# Reshaping a minibinder against PAI 2

The target was the putative protease synthase and sporulation protein PAI 2, from Bacillales.

Target sequence: MIIVYIPKQYRMEHDEAVQMMKSYPFALLITVDEHRPLATHIPLEIREDEGKIYATGHIAYGNMQKKTLDNNSDVLLIFQGPHAYISPSWYEVEEVPTWDYLAVHAYGTARVITGDELKSALGTMLKHYESHRENGRLWDTFDPKLLESEMKGIVGFEIEITTIQAAAKMSQNRNNTDYKSIVAELEKSNEQEEVQVAQWMREQRKGLFK

Starting binder sequence: DEIRALIFQLIKYGTKDEEIREAYEEAVEQAGSPREALRILREFRDVVSGEFDDPDKQDRFFNAAVAIVKELRARARQ

Predicted structure:
């Protein structure tokens, strides 16, 4: 007997998963030191190049996780989108509670980057966050001596992502009546993430909300 | 019994994948209680979520599932 636990319908398409990683860039970097998982929350820059996906970032030089980033070490990146508790009180027929969520697990191999490669990665990150700002500061507007000093305090890395496992569990298994009830209750919330779950649900069943 | 027949009908209409259909039909046949049948139905509902391209067919399927869940919960309380 085979019972499928996680149906393919909750899996995101590849392009959706990549876009999700770009939309929620403050991710978890997970590596393993012997049998102990190590984790750091950091922003990651995602780029696509000739069909491959890369993530670049940096950690503080004093972060001991750095010792697990060399020699093409295996890493896991976790990107988390919005999530919400779904109350059974919102259903017509009582059900058990659940959580709706978006998540991407990206597996890959890490290498340390230095020198001009690190400078290029940092410049790209600055352009991403600064170029739309009225007084944005790009790489070449900083004192070079300041940048050189700050670069000594970090370990830069690039991850080639080889496997993506992405899930969107967003009440796709509910009839239209319960689906509408869930959206209505989430939209009353003061929690931005709950409102974002409702927005996702509206997009998935557009015809239902017009 | 009649509730099992309804669950078999739901499984038949919920998927065209013969392996999935046979696995869930066997699981329902071996279920020893309404609570176990409820667990199996919930799993099947998750397996087939998002497979419908006709929103009206999707809603009819999930409405039928809700009706069966309601009956199984009533039997589980007895």
């Amino acid at each position: 007997m085979i019972i499928v636990y996680i149906p393919k319908q909750y899996r995101m398409e590849h392009d959706e998963a990549v876009q999700m990683m770009k939309s929620y860039p403050f991710a978890l970097l997970i590596t393993v030191d012997e049998h102990r998982p190590l984790a750091t929350h950091i922003p990651l820059e995602i780029r696509e190049d000739e069909g491959k996906i890369y993530a670049t970032g940096h950690i503080a030089y004093g972060n001991m996780q750095k010792k697990t980033l060399d020699n093409n070490s295996d890493v896991l990146l976790i990107f988390q989108g919005p999530h919400a508790y779904i109350s059974p009180s919102w259903y017509e027929v009582e059900e058990v509670p659940t959580w709706d969520y978006l998540a991407v697990h990206a597996y890959g191999t890490a290498r340390v980057i230095t020198g001009d490669e690190l400078k290029s990665a940092l410049g790209t990150m600055l352009k991403h966050y600064e170029s739309h700002r009225e007084n944005g500061r790009l790489w070449d507007t900083f004192d070079p001596k300041l940048l050189e000093s700050e670069m000594k305090g970090i370990v830069g890395f690039e991850i080639e992502i080889t496997t993506i496992q992405a899930a969107a569990k967003m009440s796709q298994n509910r009839n239209n009546t319960d689906y509408k009830s869930i959206v209505a209750e989430l939209e009353k919330s003061n929690e931005q993430e709950e409102v974002q779950v409702a927005q996702w649900m509206r997009e998935q069943r557009k015809g239902l909300f017009k | 019994d009649e509730i099992r027949a309804l669950i078999f009908q739901l499984i038949k209409y919920g998927t065209k994948d013969e392996e999935i259909r046979e696995a869930y039909e066997e699981a329902v046949e071996q279920a020893g209680s309404p609570r176990e049948a409820l667990r199996i139905l919930r799993e099947f509902r998750d397996v087939v979520s998002g497979e419908f391209d006709d929103p009206d067919k999707q809603d009819r399927f999930f409405n039928a599932a809700v009706a069966i869940v309601k009956e199984l919960r009533a039997r589980a309380r007895q």

Every structure and binding outcome here came from computation, and none was measured.

## Helix 3 beside the target's Gln9

The first design changed the binder's tyrosine 24 to valine and valine 48 to proline, and predicted binding fell sharply. The variant could not be placed reliably on the target, so the starting sequence stayed. Tyr24 had made no steady contact, and Val48 had only grazed the target's Gln9. Proline may have distorted helix 3, though neither substitution was tested alone.

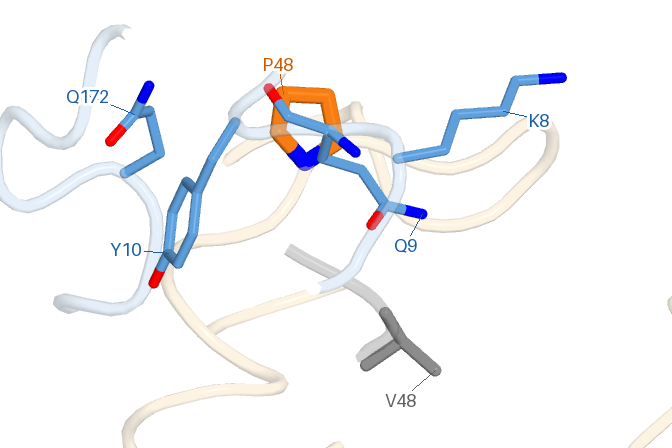
Valine 48 to proline, laid onto the earlier pose, with the old side chain gray, the new one orange, and target Lys8, Gln9, Tyr10 and Gln172 blue. The close-ups each come from a single predicted structure, whose polar contacts are dashed; the text counts only contacts that most of the models share.

Changing serine 49 to valine gave reason to expect stronger binding. Serine had rested against the target's Gln172 and Asn173, and valine also reached Gln9 and Tyr10, suggesting that its branched, nonpolar side chain filled the space better. Nearby, the binder's Asp46 gained a backbone hydrogen bond to Gln9, while Val47 and Glu51 lost their bonds to it. Binder Lys70 also gained a salt bridge with target Glu92. This became the best design so far.

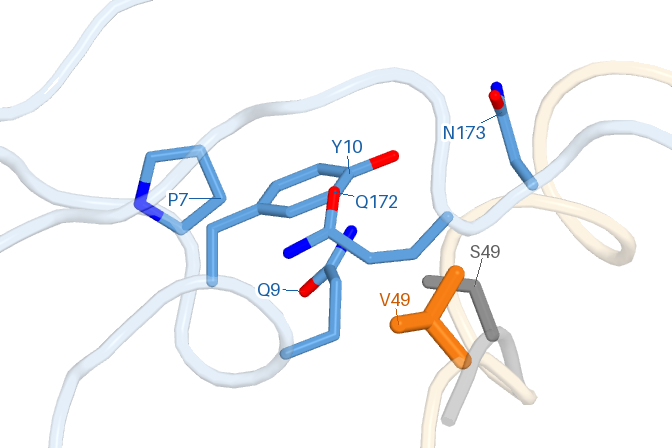
Serine 49 to valine, with target Pro7, Gln9, Tyr10, Gln172 and Asn173.

## Facing the target's Arg174 and Glu95

Once phenylalanine 62 was changed to leucine and leucine 72 to valine, the binder was predicted to grip more tightly, and both substitutions were kept. Leu62 lay against the same target residues as the ring it replaced, Asn173, Arg174 and Asn175, while position 72 stayed out of contact. The binder's Asp46 lost a hydrogen bond to target Tyr10, and Val49 lost touch with target Gln172, so the contacts did not explain the gain.

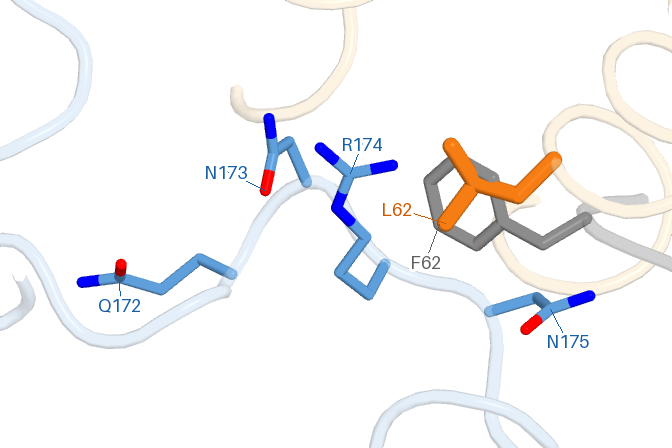
Phenylalanine 62 to leucine, with target Gln172, Asn173, Arg174 and Asn175.

With tyrosine 24 changed to isoleucine, arginine 45 to lysine, glutamate 51 to aspartate and lysine 70 to asparagine, the target was expected to be held far more weakly. No trustworthy complex emerged, and the set was dropped. Arg45 and Lys70 had formed salt bridges with the target's Glu95 and Glu92, respectively, whereas the other two had no steady partners. Disturbing those bridges was one possible cause.

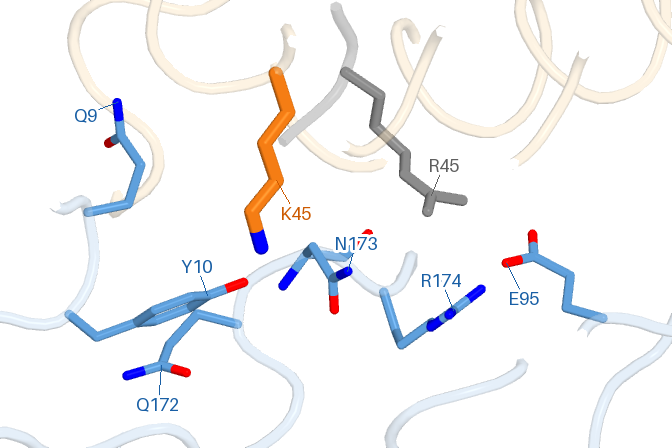
Arginine 45 to lysine, laid onto the earlier pose, near target residues including Glu95, Asn173 and Arg174.

Leucine 41 to valine, arginine 42 to alanine, alanine 64 to glycine and valine 69 to methionine were together computed to be favorable, and all were carried forward. Position 42 gave up a salt bridge with the target's Glu95. Met69 only brushed target Val93 and Glu95, where valine had sat against Val93, and positions 41 and 64 remained out of contact. A new hydrogen bond from binder Arg73 to the backbone of target Glu94 may have helped, but no single substitution could be credited.

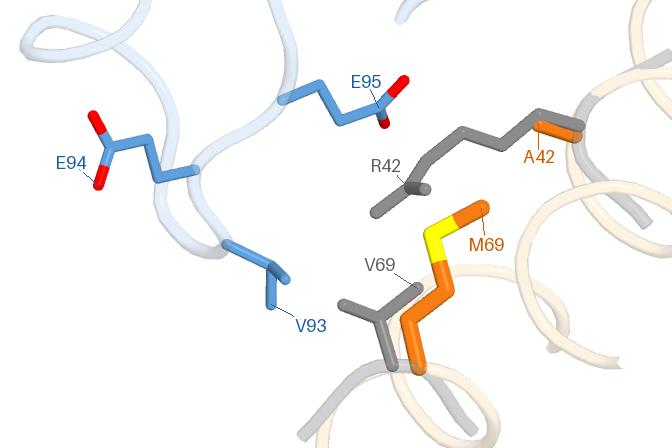
Arginine 42 to alanine and valine 69 to methionine, with target Val93, Glu94 and Glu95.

After arginine 45 was changed to alanine, glutamate 51 to tyrosine and leucine 62 to lysine, modelled affinity moved far downward. The binder had no dependable placement, and the design was discarded. It removed the charges that had paired Arg45 with target Glu95 and, by this stage, Glu51 with target Lys8. It also put a positive charge where Leu62 had met the target's Arg174, which may have added repulsion.

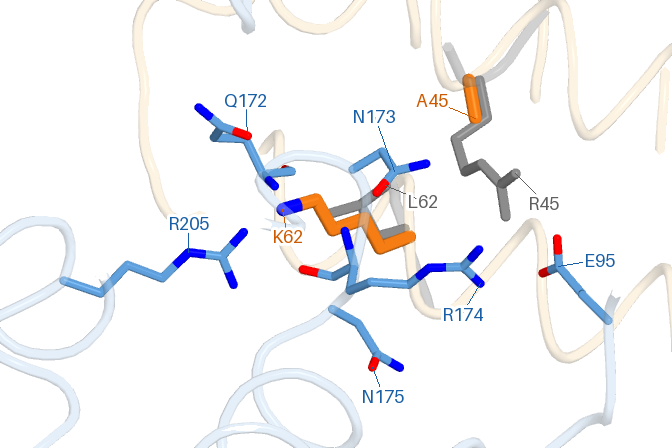
Leucine 62 to lysine and arginine 45 to alanine, laid onto the earlier pose, near target residues including Glu95, Asn173, Arg174 and Asn175.

## Polar contacts on helices 3 and 4

The next design changed aspartate 46 to glycine and glutamate 51 to arginine, and predicted binding went down steeply. Asp46 had hydrogen bonded to the target's Gln9 and Asn173, but glycine merely skimmed Gln9. Arg51 replaced the salt bridge to target Lys8 with two neighboring positive charges. Either change could have hurt, and neither was kept.

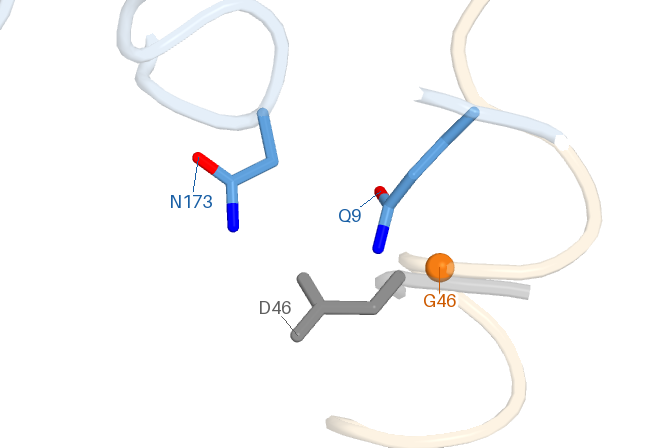
Aspartate 46 to glycine, with target Gln9 and Asn173.

There was reason to expect that changing lysine 16 to glutamate, alanine 23 to glutamine and arginine 73 to glutamine made binding stronger. Gln73 preserved the hydrogen bond to the backbone of target Glu94 and also nestled against that residue, while binder Met69 settled onto target Val93. The shorter, neutral side chain may have fitted this loop better, although positions 16 and 23, both out of contact, could have contributed indirectly. This became the best design so far.

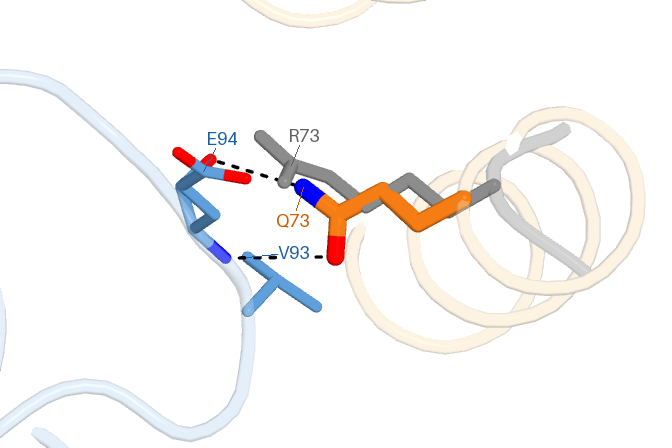
Arginine 73 to glutamine, with target Val93 and Glu94.

Once glutamine 30 was changed to alanine, valine 41 to alanine, glutamate 51 to aspartate and aspartate 59 to glutamate, the predicted grip was about as tight as before. Asp51 still paired with the target's Lys8. Glu59 retained the hydrogen bonds to target Asn176 and added contact with Asn175, and neither alanine engaged the target. Both acidic positions seemed tolerant of a change in length, but the set was not adopted.

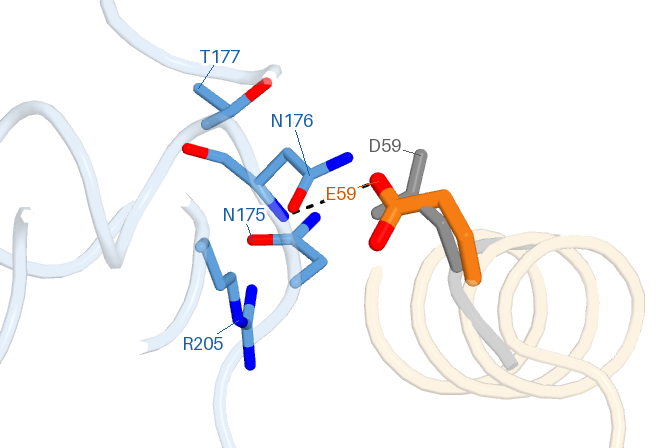
Aspartate 59 to glutamate, with target Asn175, Asn176, Thr177 and Arg205.

With alanine 42 changed to leucine, aspartate 59 to leucine and lysine 70 to arginine, the modelled hold on the target was far weaker. The bound arrangement became uncertain, and the design was dropped. Ala42 had lightly touched the target's Glu95, and Lys70 had leaned on its Val93. A leucine side chain cannot reproduce Asp59's hydrogen bonds to target Asn176, making that substitution a plausible but unproven cause.

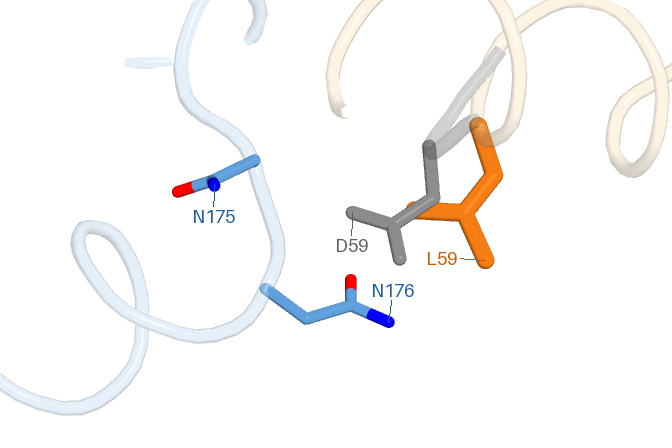
Aspartate 59 to leucine, with target Asn175 and Asn176.

Glutamate 51 to aspartate, on its own, had essentially no predicted effect. The shorter acid kept the salt bridge with the target's Lys8, suggesting that charge mattered more than reach here. Glu51 stayed.

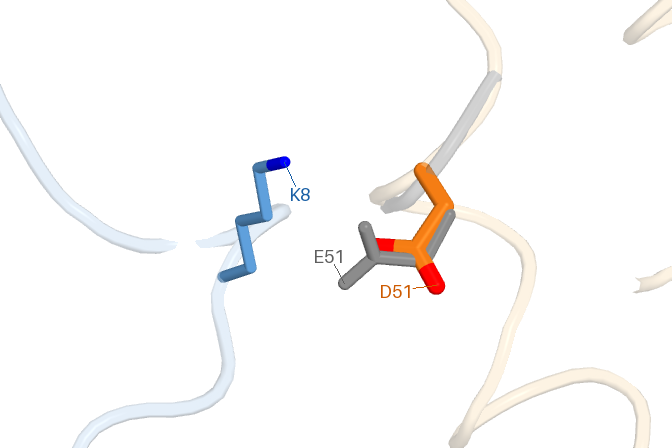
Glutamate 51 to aspartate, with target Lys8.

## Helix 4 and the surrounding scaffold

When arginine 4 was changed to glutamate, computed affinity hardly moved. Neither side chain at this helix 1 position made steady contact with the target, which probably explains why reversing the charge mattered so little. Arg4 was retained.

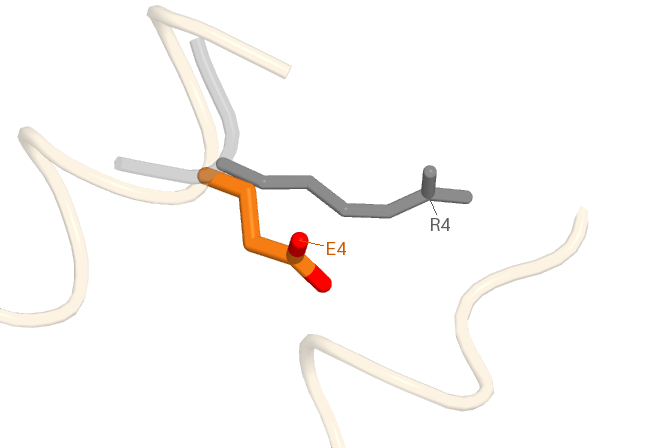
Arginine 4 to glutamate, with no target residue close enough to draw.

Another design changed aspartate 59 to asparagine, methionine 69 to glycine and glutamine 73 to asparagine, and predicted binding stayed roughly level. Asn59 kept the hydrogen bond to the backbone of target Asn176 but lost the one to its side chain. Gly69 and Asn73 only grazed target Val93, giving up the contacts with Glu95 and Glu94, and binder Lys70 slipped off Val93. The thinner contacts did not explain the level result, and the best design so far stood.

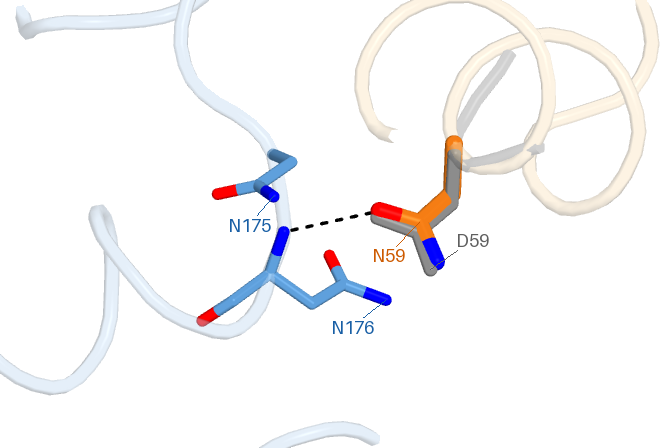
Aspartate 59 to asparagine, with target Asn175 and Asn176.

Changing glutamate 43 to alanine was expected to make binding neither much stronger nor much weaker. Although it sat on helix 3, this position had no lasting target contact before or after. The substitution was left out.

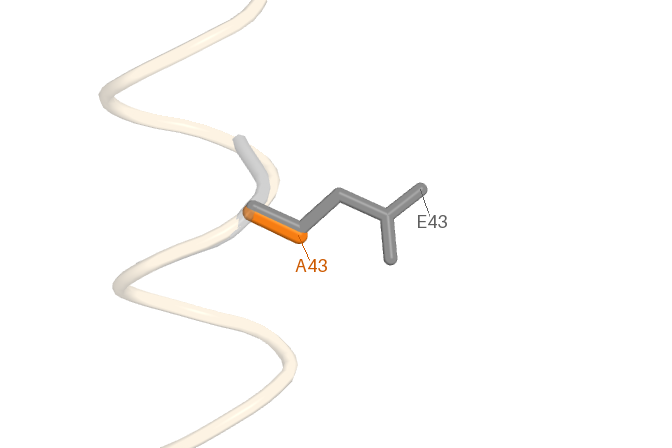
Glutamate 43 to alanine, with no target residue within drawing range.

Once glutamine 58 and lysine 70 were both changed to methionine, the binder was predicted to grip more loosely, and the pair was rejected. Met58 kept a faint contact with the target's Arg205 and added another with Gln172. Met70 rested on target Val93, as lysine had. The contacts offered no clear cause, though losing a positive charge beside that acidic target loop may have played a part.

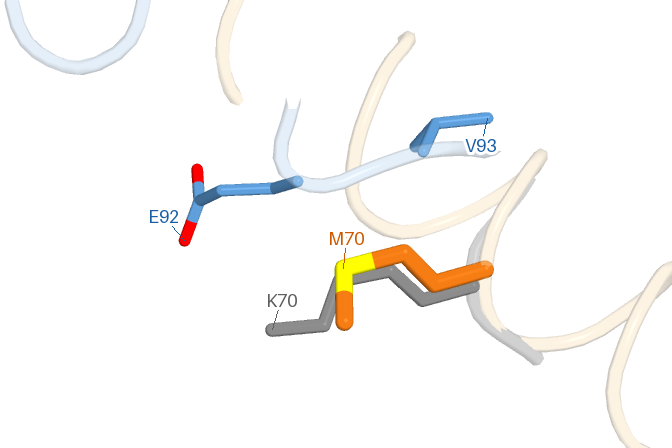
Lysine 70 to methionine, with target Glu92 and Val93.

With glutamate 19 changed to alanine, the target was predicted to be held about equally tightly. This helix 2 position was out of contact in both versions, and Glu19 remained.

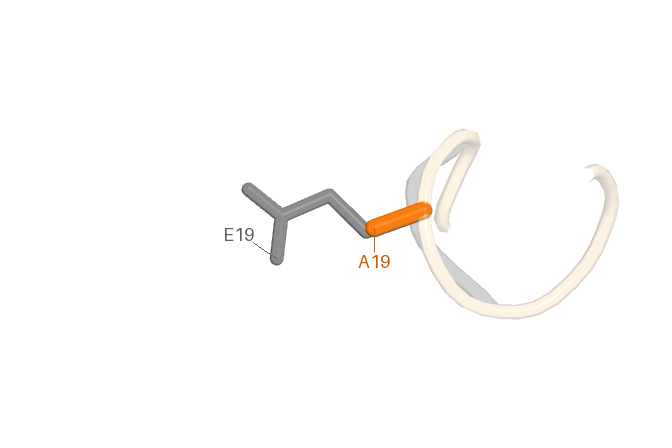
Glutamate 19 to alanine, with no target residue near enough to show.

Glutamate 25 to arginine and alanine 76 to isoleucine together had no appreciable computed effect. Neither position, on helices 2 and 4 respectively, engaged the target before or after, and neither substitution was carried forward.

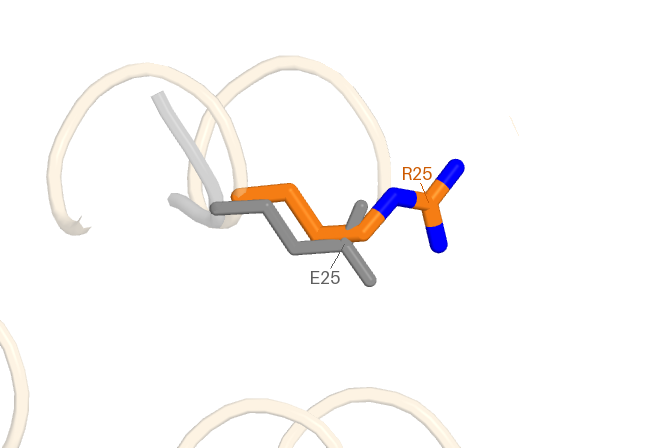
Glutamate 25 to arginine, with no target residue close enough to draw.

## The binder's acidic contacts

After aspartate 46 was changed to glutamate, glutamate 51 to tryptophan, aspartate 59 to lysine and valine 66 to isoleucine, predicted affinity dropped a long way. No reliable complex was found, and the design was set aside. The original acids had bonded to the target's Gln9 and Asn173, Lys8, and Asn176, respectively, while Val66 had sat against its Glu92 and Val93. Disrupting several polar contacts at once was a likely explanation.

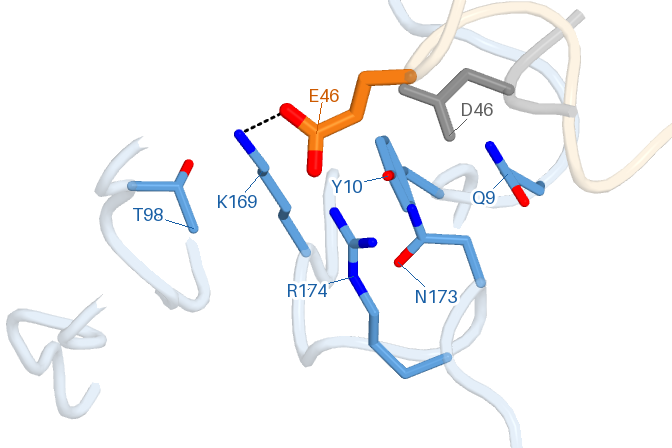
Aspartate 46 to glutamate, near target residues including Gln9, Tyr10, Asn173 and Arg174.

## The whole interface

The best design overall was the eighth, predicted to bind far better than the start. It carried the new residues Glu16, Gln23, Val41, Ala42, Val49, Leu62, Gly64, Met69, Val72 and Gln73.

Final binder sequence: DEIRALIFQLIKYGTEDEEIREQYEEAVEQAGSPREALRIVAEFRDVVVGEFDDPDKQDRFLNGAVAIMKEVQARARQ

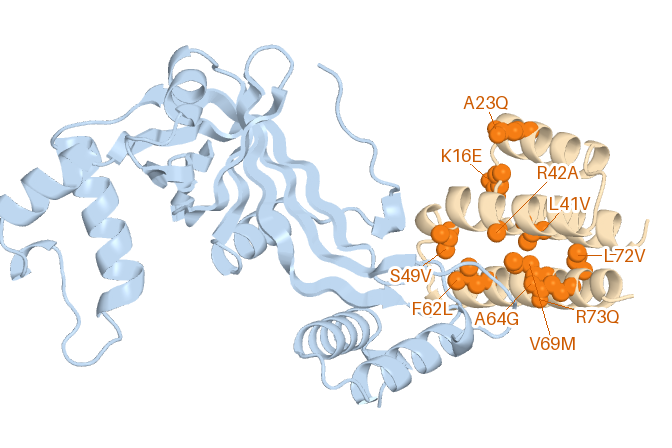
The final complex, with the target pale blue, the binder pale orange, and side chains that differ from the start as orange spheres.

The predictions favored a binder that met this target with helices 3 and 4. On helix 3, the clearest preference was valine over serine at 49, against target Gln9 and Asn173, the only gain traced to a single substitution. The favored design also had Arg45 paired with target Glu95 and Asp46 hydrogen bonded to target Gln9 and Asn173. Either acid served at 51, opposite target Lys8.

On helix 4, the predictions favored a hydrogen bond acceptor at 59 for target Asn176, whether aspartate, glutamate or asparagine. Nonpolar Leu62 lay along the target's Asn173 to Asn175, Asn63 bonded to Asn175, and Val66 and Lys70 met target Val93. The binder's Met69 and Gln73 added contacts but appeared replaceable.

The predictions argued against proline within helix 3, leucine or lysine at 59, a positive charge at 51 or 62, an aromatic ring at 51, and replacing Tyr24, Arg45, Asp46 or Lys70. Each of these binder changes was tried only alongside others, so the individual warnings remain inferences.